# Nanobody mutations against a Jeotgalibacillus VIT domain-containing protein

A histidine marks this site on the VIT domain-containing protein from Jeotgalibacillus. It closes a stretch of strand in which glutamates alternate with hydrophobic residues, near loops rich in tyrosine.

Target sequence: MMNEPWFLAILDTRAYEYEHYRYSVCFINQSDEIITGIEYTAKGSIKAYNRTLSEAEERRSLGELKPQYVVEIEHIPKNGFIEDMSYTFTIRIGDRTEEITYIVPKNLSGAAYSLFDLPVVQQRGYIFPPNRPDTGVK

Starting nanobody: QLQLVESGGGLVQAGGSLRLSCTASGSTSNMGWFRQGPGKEREFVASIIVANDRTYYVDSVKGRFTISRDNAKNTLYLQMNSLKSEDTAVYYCAARSEVISPPYPHWGKGTRVTVSS

Predicted structure:
Amino acid sequence: MMNEPWFLAILDTRAYEYEHYRYSVCFINQSDEIITGIEYTAKGSIKAYNRTLSEAEERRSLGELKPQYVVEIEHIPKNGFIEDMSYTFTIRIGDRTEEITYIVPKNLSGAAYSLFDLPVVQQRGYIFPPNRPDTGVK
Amino acid sequence: QLQLVESGGGLVQAGGSLRLSCTASGSTSNMGWFRQGPGKEREFVASIIVANDRTYYVDSVKGRFTISRDNAKNTLYLQMNSLKSEDTAVYYCAARSEVISPPYPHWGKGTRVTVSS
């Protein structure tokens, strides 16, 4: 059960499997608050359409995300998660800013891995809780 | 309901260029181009994620085709250069709605591209 107001999800977009996309990387706002600004960086490598894409750490802006909405950031083919990916989001809510890191494991294996209907999007996929280092902050 | 209207197809000689357009009637989370050649299954060509302009291409068109989008016009483009006879196909625009509610993309009716030698 996901108690987080927002989270990273990997959607199993089966309709895209025929066109070389199996998964969609999404950020979901299941809170009642508007996220007025969203930026992220990605670190790691993914395989997309017969090539490996390596991400240099570079901020990407996604704009605003309404309550109960989702933003899609990547399409990944079957077997495209070739190493652990680290996604660090910086989000603005009202007058505060939060930084949140998510780890998506290589091959989606060995980590949290339930396929079930995700909140907000009503599609099957995987939910990833935030990776919280020894800061003690939720 | 999201509607997609393609244009820009036609007859072109090998080595030539064409630019396809696709206008969407509403907000989208991603858009792409697919094609179906004579006697073949539909195949992915290129796509773009609206939120961050990240683009994806099948290997056979890399360096020759460029996908782009005009956000103000809600229009997707495919610039096709150095066309080959193998590029002959019906080209389809596809998109997923902004909310990502159905699992399947919306499809246009297609625009025909014929590359003559």

All structures and binding effects here were computed rather than measured, and may be mistaken. Numbering is sequential along each chain, not by an antibody scheme.

In the starting design, binder Ile49 lay against target Ile73, Glu74 and that histidine, His75, while binder Tyr56 touched target Tyr49 and His75.

## 1. Arg54Asn

Arg54Asn ranked higher than the starting design and was carried forward. The arginine had formed a salt bridge with target Glu74, but sat close to the positive charge of target Arg60. Asparagine hydrogen-bonded to both and to the target's Ile73 backbone, suggesting that a neutral amide suited this mix of charges. The pose also shifted and changed contacts elsewhere, so the gain may not have been purely local.

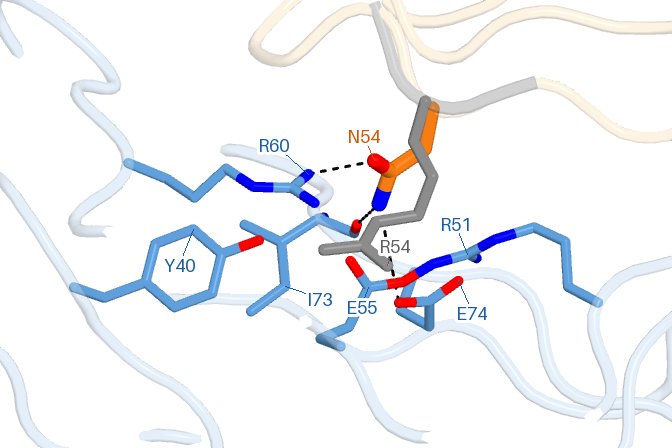
Arg54Asn near target Arg60, Ile73 and Glu74, with the old side chain gray, the new one orange and target residues blue. Only one of the repeated predictions is pictured each time, with dashes for its possible hydrogen bonds; only those that persist from model to model count as bonds in the text.

## 2. Ile49Tyr

Predicted affinity fell sharply with Ile49Tyr, and isoleucine stayed. It had rested along the target strand from Glu72 to His75, where a long aromatic side chain may not have fitted. The variant could not be placed reliably on the target.

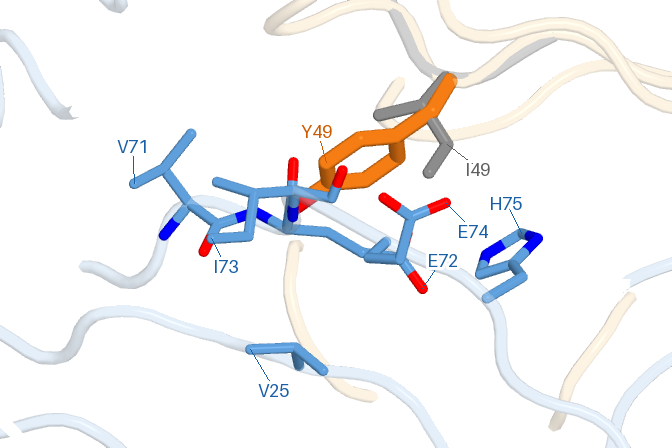
Ile49Tyr laid onto the earlier design's pose, beside target Glu72, Ile73, Glu74 and His75.

## 3. Tyr56Asp

Tyr56Asp ranked far lower than the best design so far. The tyrosine had leaned on target Arg51 and His75 and hydrogen-bonded to Glu74 and the His75 backbone. No dependable pose emerged with aspartate, which probably lacked the reach and surface to replace the ring.

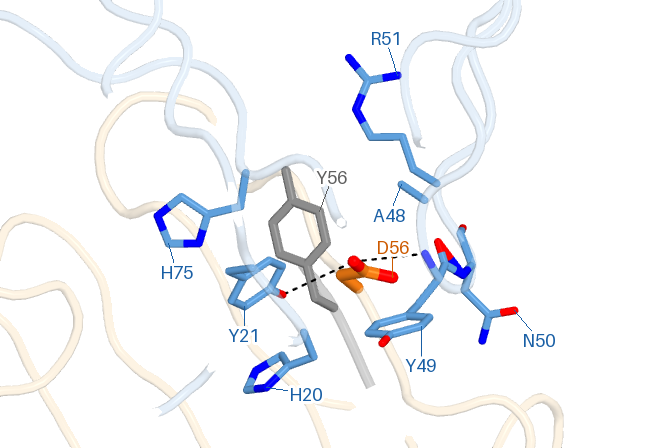
Tyr56Asp with target Ala48, Tyr49, Arg51 and His75.

## 4. Arg96Leu

Computed binding went down with Arg96Leu, which was dropped. Arginine had supplied a hydrogen bond to target Tyr21 and a salt bridge to target Glu72, whereas leucine only grazed Tyr21. Losing those polar interactions was the likely cost.

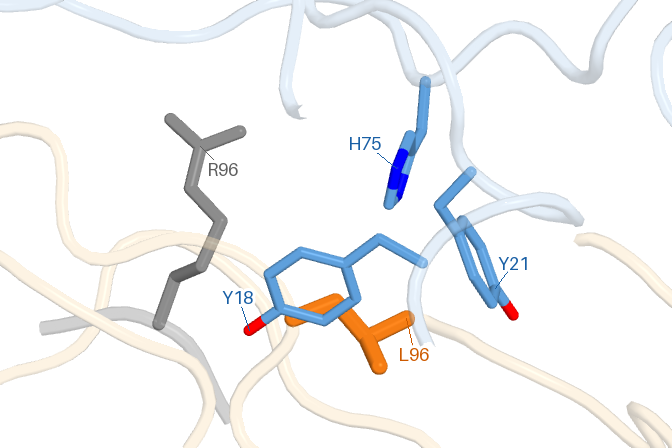
Arg96Leu near target Tyr18, Tyr21 and His75, with the old binder laid onto the new pose.

## 5. Tyr104Arg

With Tyr104Arg, predicted affinity rose sharply, and the mutation was kept. Tyrosine had packed against target His20, while arginine merely brushed target Tyr16, so its own contacts did not explain the gain.

Elsewhere, binder Ser29 and Lys62 gained hydrogen bonds to target Glu72 and Asn50, respectively, and binder Asn54 settled against target Arg51. Binder Tyr57 and Ser101 lost contacts. The benefit may have come from this wider adjustment.

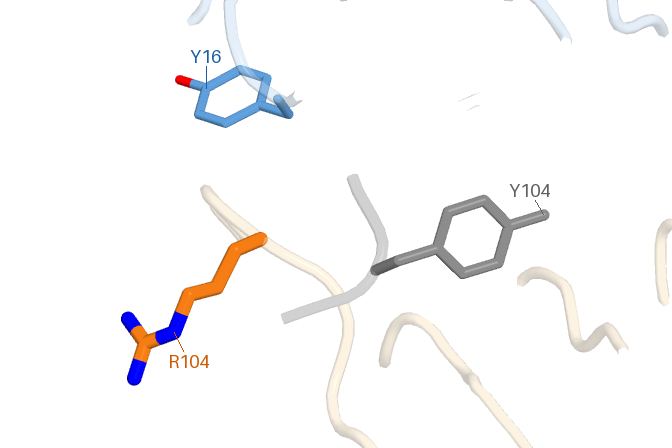
Tyr104Arg beside target Tyr16, with the old binder laid onto the new pose.

## 6. Asn54Asp

Asn54Asp sent computed binding far down. Asparagine had hydrogen-bonded to target Arg51, Arg60, Glu74 and the Ile73 backbone, while the variant's placement was uncertain. Aspartate is similar in shape, but its charged side chain cannot donate hydrogen bonds. That loss, and repulsion from target Glu74, plausibly outweighed any attraction to the arginines.

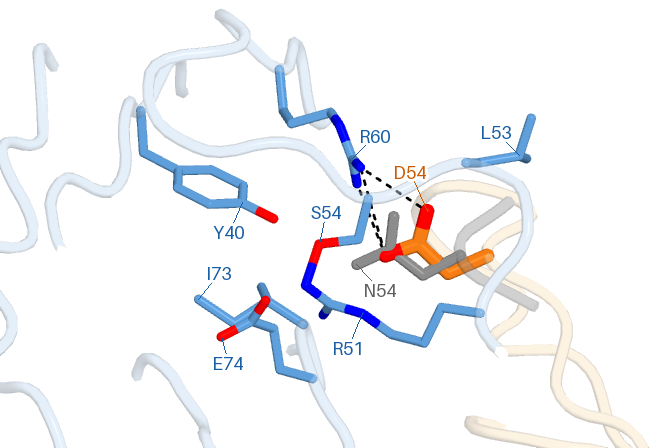
Asn54Asp among target Arg51, Arg60, Ile73 and Glu74.

## 7. Asn52Arg

The Asn52Arg variant ranked much lower. Asparagine had made hydrogen bonds to target Tyr40 and the Ile73 backbone. Arginine yielded no trustworthy pose, perhaps because it crowded this spot and brought a positive charge near target Arg60.

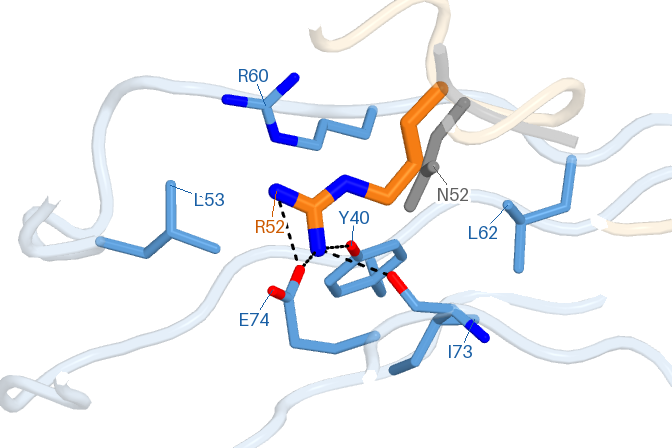
Asn52Arg with target Tyr40, Arg60, Leu62 and Ile73.

## 8. Ser101Glu

Ser101Glu left predicted affinity about unchanged and was not adopted. Serine had made only glancing contact with target Val121 and Gln122, and glutamate scarcely reached target Gln123. This side chain appeared too peripheral to matter much.

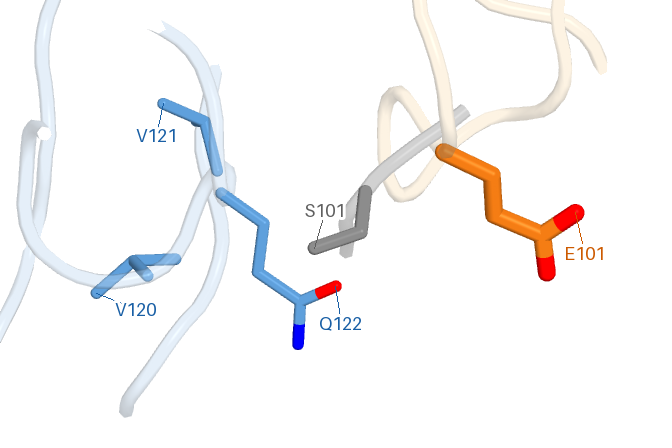
Ser101Glu beside target Val120, Val121 and Gln122.

## 9. Asn54Tyr

Predicted affinity fell with Asn54Tyr. The ring lay against target Arg51, Arg60 and Glu74 but reproduced none of asparagine's hydrogen bonds. Packing alone seemed a poor substitute among these charged side chains.

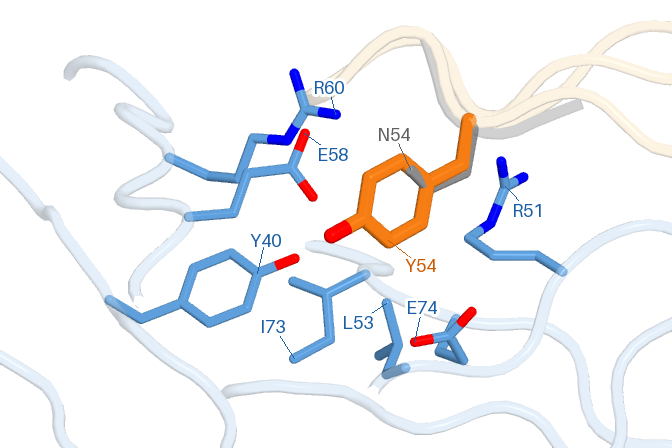
Asn54Tyr among target Arg51, Arg60 and Glu74.

## 10. Asn54Ser

Asn54Ser ranked lower, so asparagine remained. Serine hardly reached target Arg51, Arg60 and Ile73, and binder Ile49 lost its packing against that isoleucine. Although neutral and polar, serine was probably too short to span the partners that the amide had linked.

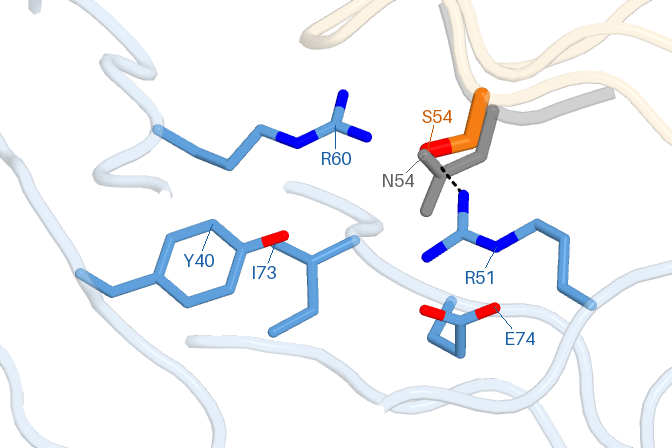
Asn54Ser near target Arg51, Arg60, Ile73 and Glu74.

## 11. Ile49Asn

Computed binding went down steeply with Ile49Asn. Isoleucine had covered target Glu72 through His75, and no reliable arrangement was found for its replacement. Taken with the tyrosine trial, this suggested that the strand needed a partner that was both compact and nonpolar.

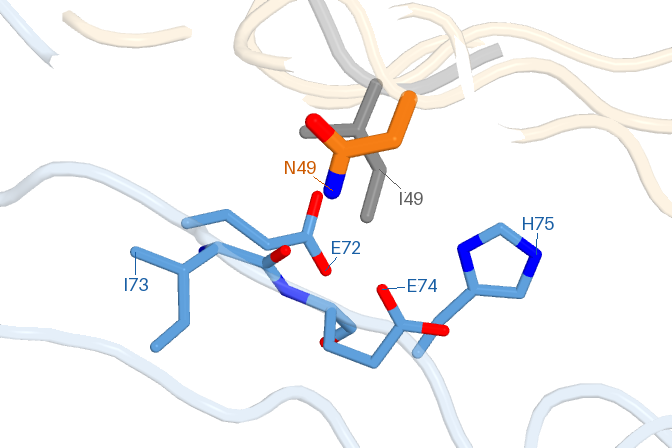
Ile49Asn beside target Glu72, Ile73, Glu74 and His75.

## 12. Tyr56Lys

Tyr56Lys ranked far lower than the best design so far. Lysine formed a salt bridge with target Glu74 but gave up the ring's packing against target Ala48, Tyr49, Arg51 and His75, along with the hydrogen bond to the His75 backbone. Binder Asn54 also lost hold of target Arg51. As with aspartate, charge apparently could not replace a broad ring bearing a hydroxyl.

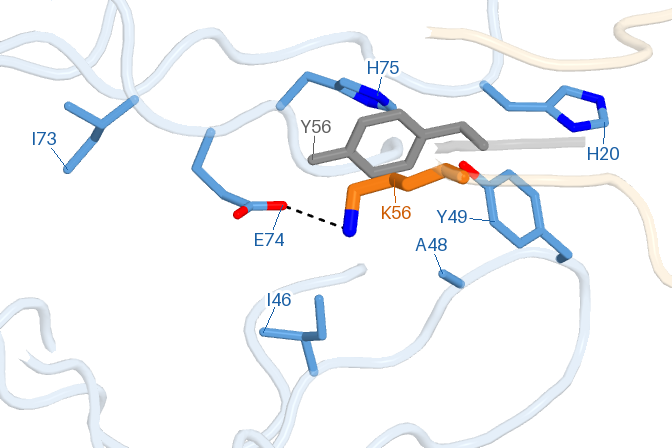
Tyr56Lys with target Ala48, Tyr49, Glu74 and His75.

## 13. Val99Asn

Computed binding went up with Val99Asn, making this the best design so far. Valine had only skimmed target Tyr69. Asparagine packed against target Tyr69 and Val70 and hydrogen-bonded to the backbone of Gln68 and Val70, while binder Glu98 gained a hydrogen bond to target Tyr69. The amide probably helped by satisfying backbone groups that valine could not.

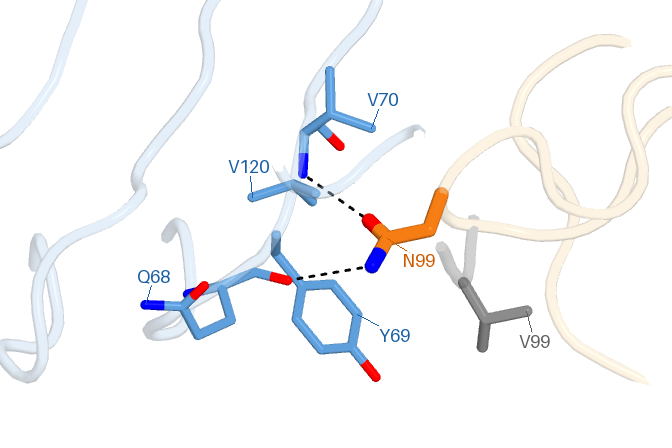
Val99Asn beside target Gln68, Tyr69 and Val70.

## 14. Asn30Ser

Asn30Ser ranked about the same and was not carried forward. Serine preserved the hydrogen bond to target Glu72 but lost asparagine's packing against target His75. That packing, and contacts lost around binder residues 98 to 100, seemed dispensable in this variant.

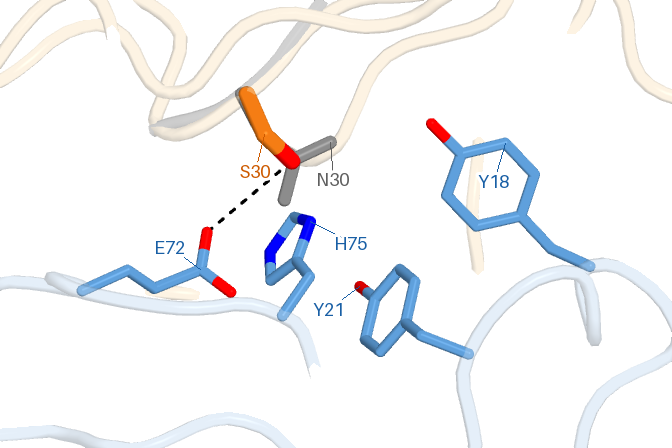
Asn30Ser near target Glu72 and His75.

## 15. Ile100Tyr

Predicted affinity held roughly steady with Ile100Tyr, and isoleucine was retained. It had packed against target Val70 and Glu72, with a hydrogen bond from its backbone to target Gln123. Tyrosine instead touched target Leu11, Glu72 and Val121 and hydrogen-bonded to Tyr21 and Glu72. Binder Ile49, Tyr56 and Tyr57 lost contacts, which may have offset the additions.

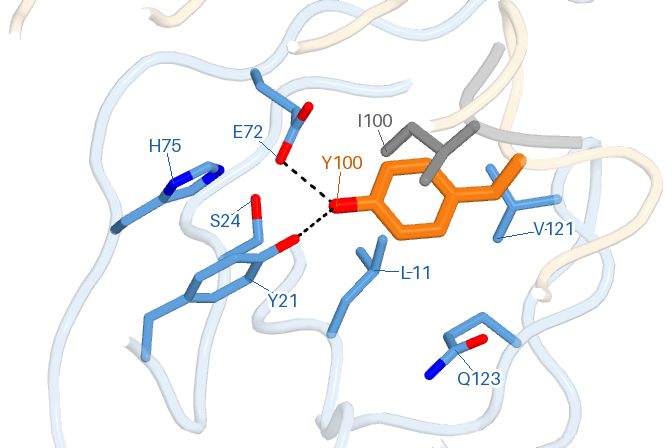
Ile100Tyr among target Leu11, Tyr21, Glu72 and Val121.

## The final design and what the target favors

The best design overall was Arg54Asn + Val99Asn + Tyr104Arg. It ranked far higher than the start, and its interface was predicted with confidence.

Final nanobody: QLQLVESGGGLVQAGGSLRLSCTASGSTSNMGWFRQGPGKEREFVASIIVANDNTYYVDSVKGRFTISRDNAKNTLYLQMNSLKSEDTAVYYCAARSENISPPRPHWGKGTRVTVSS

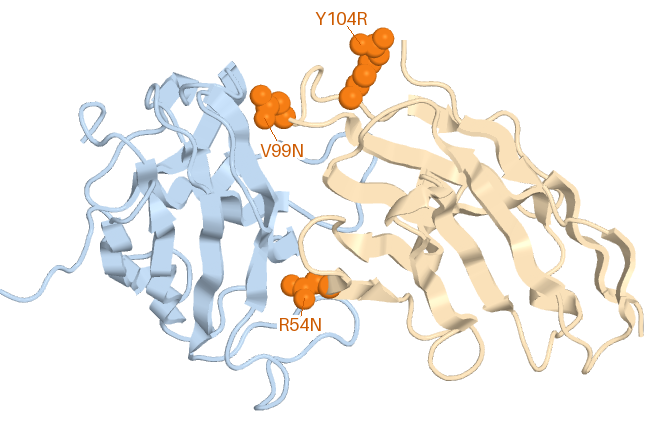
The final complex, with the target pale blue, the binder pale orange and the side chains of Arg54Asn + Val99Asn + Tyr104Arg as orange spheres.

The predictions favored an interface carried by binder positions 49, 52, 54 and 56, gathered around the target strand from Glu72 to His75. Position 49 did best with compact, nonpolar isoleucine, and 56 with tyrosine, which both packed and hydrogen-bonded. Neutral amides were preferred at 52, 54 and 99, each reaching the target's backbone. Arginine was favored at 96, near target Tyr21 and Glu72, and at 104 for less clear reasons. Binder positions 30, 100 and 101 each tolerated the one alternative tried.

The predictions argued most strongly against tyrosine or asparagine at binder position 49, arginine at 52, aspartate at 54 and either charge at 56. They also disfavored leucine at 96 and arginine, tyrosine or serine at 54. Where target Arg60 and Glu74 lay close together, they preferred a neutral side chain that could reach both, donating and accepting hydrogen bonds.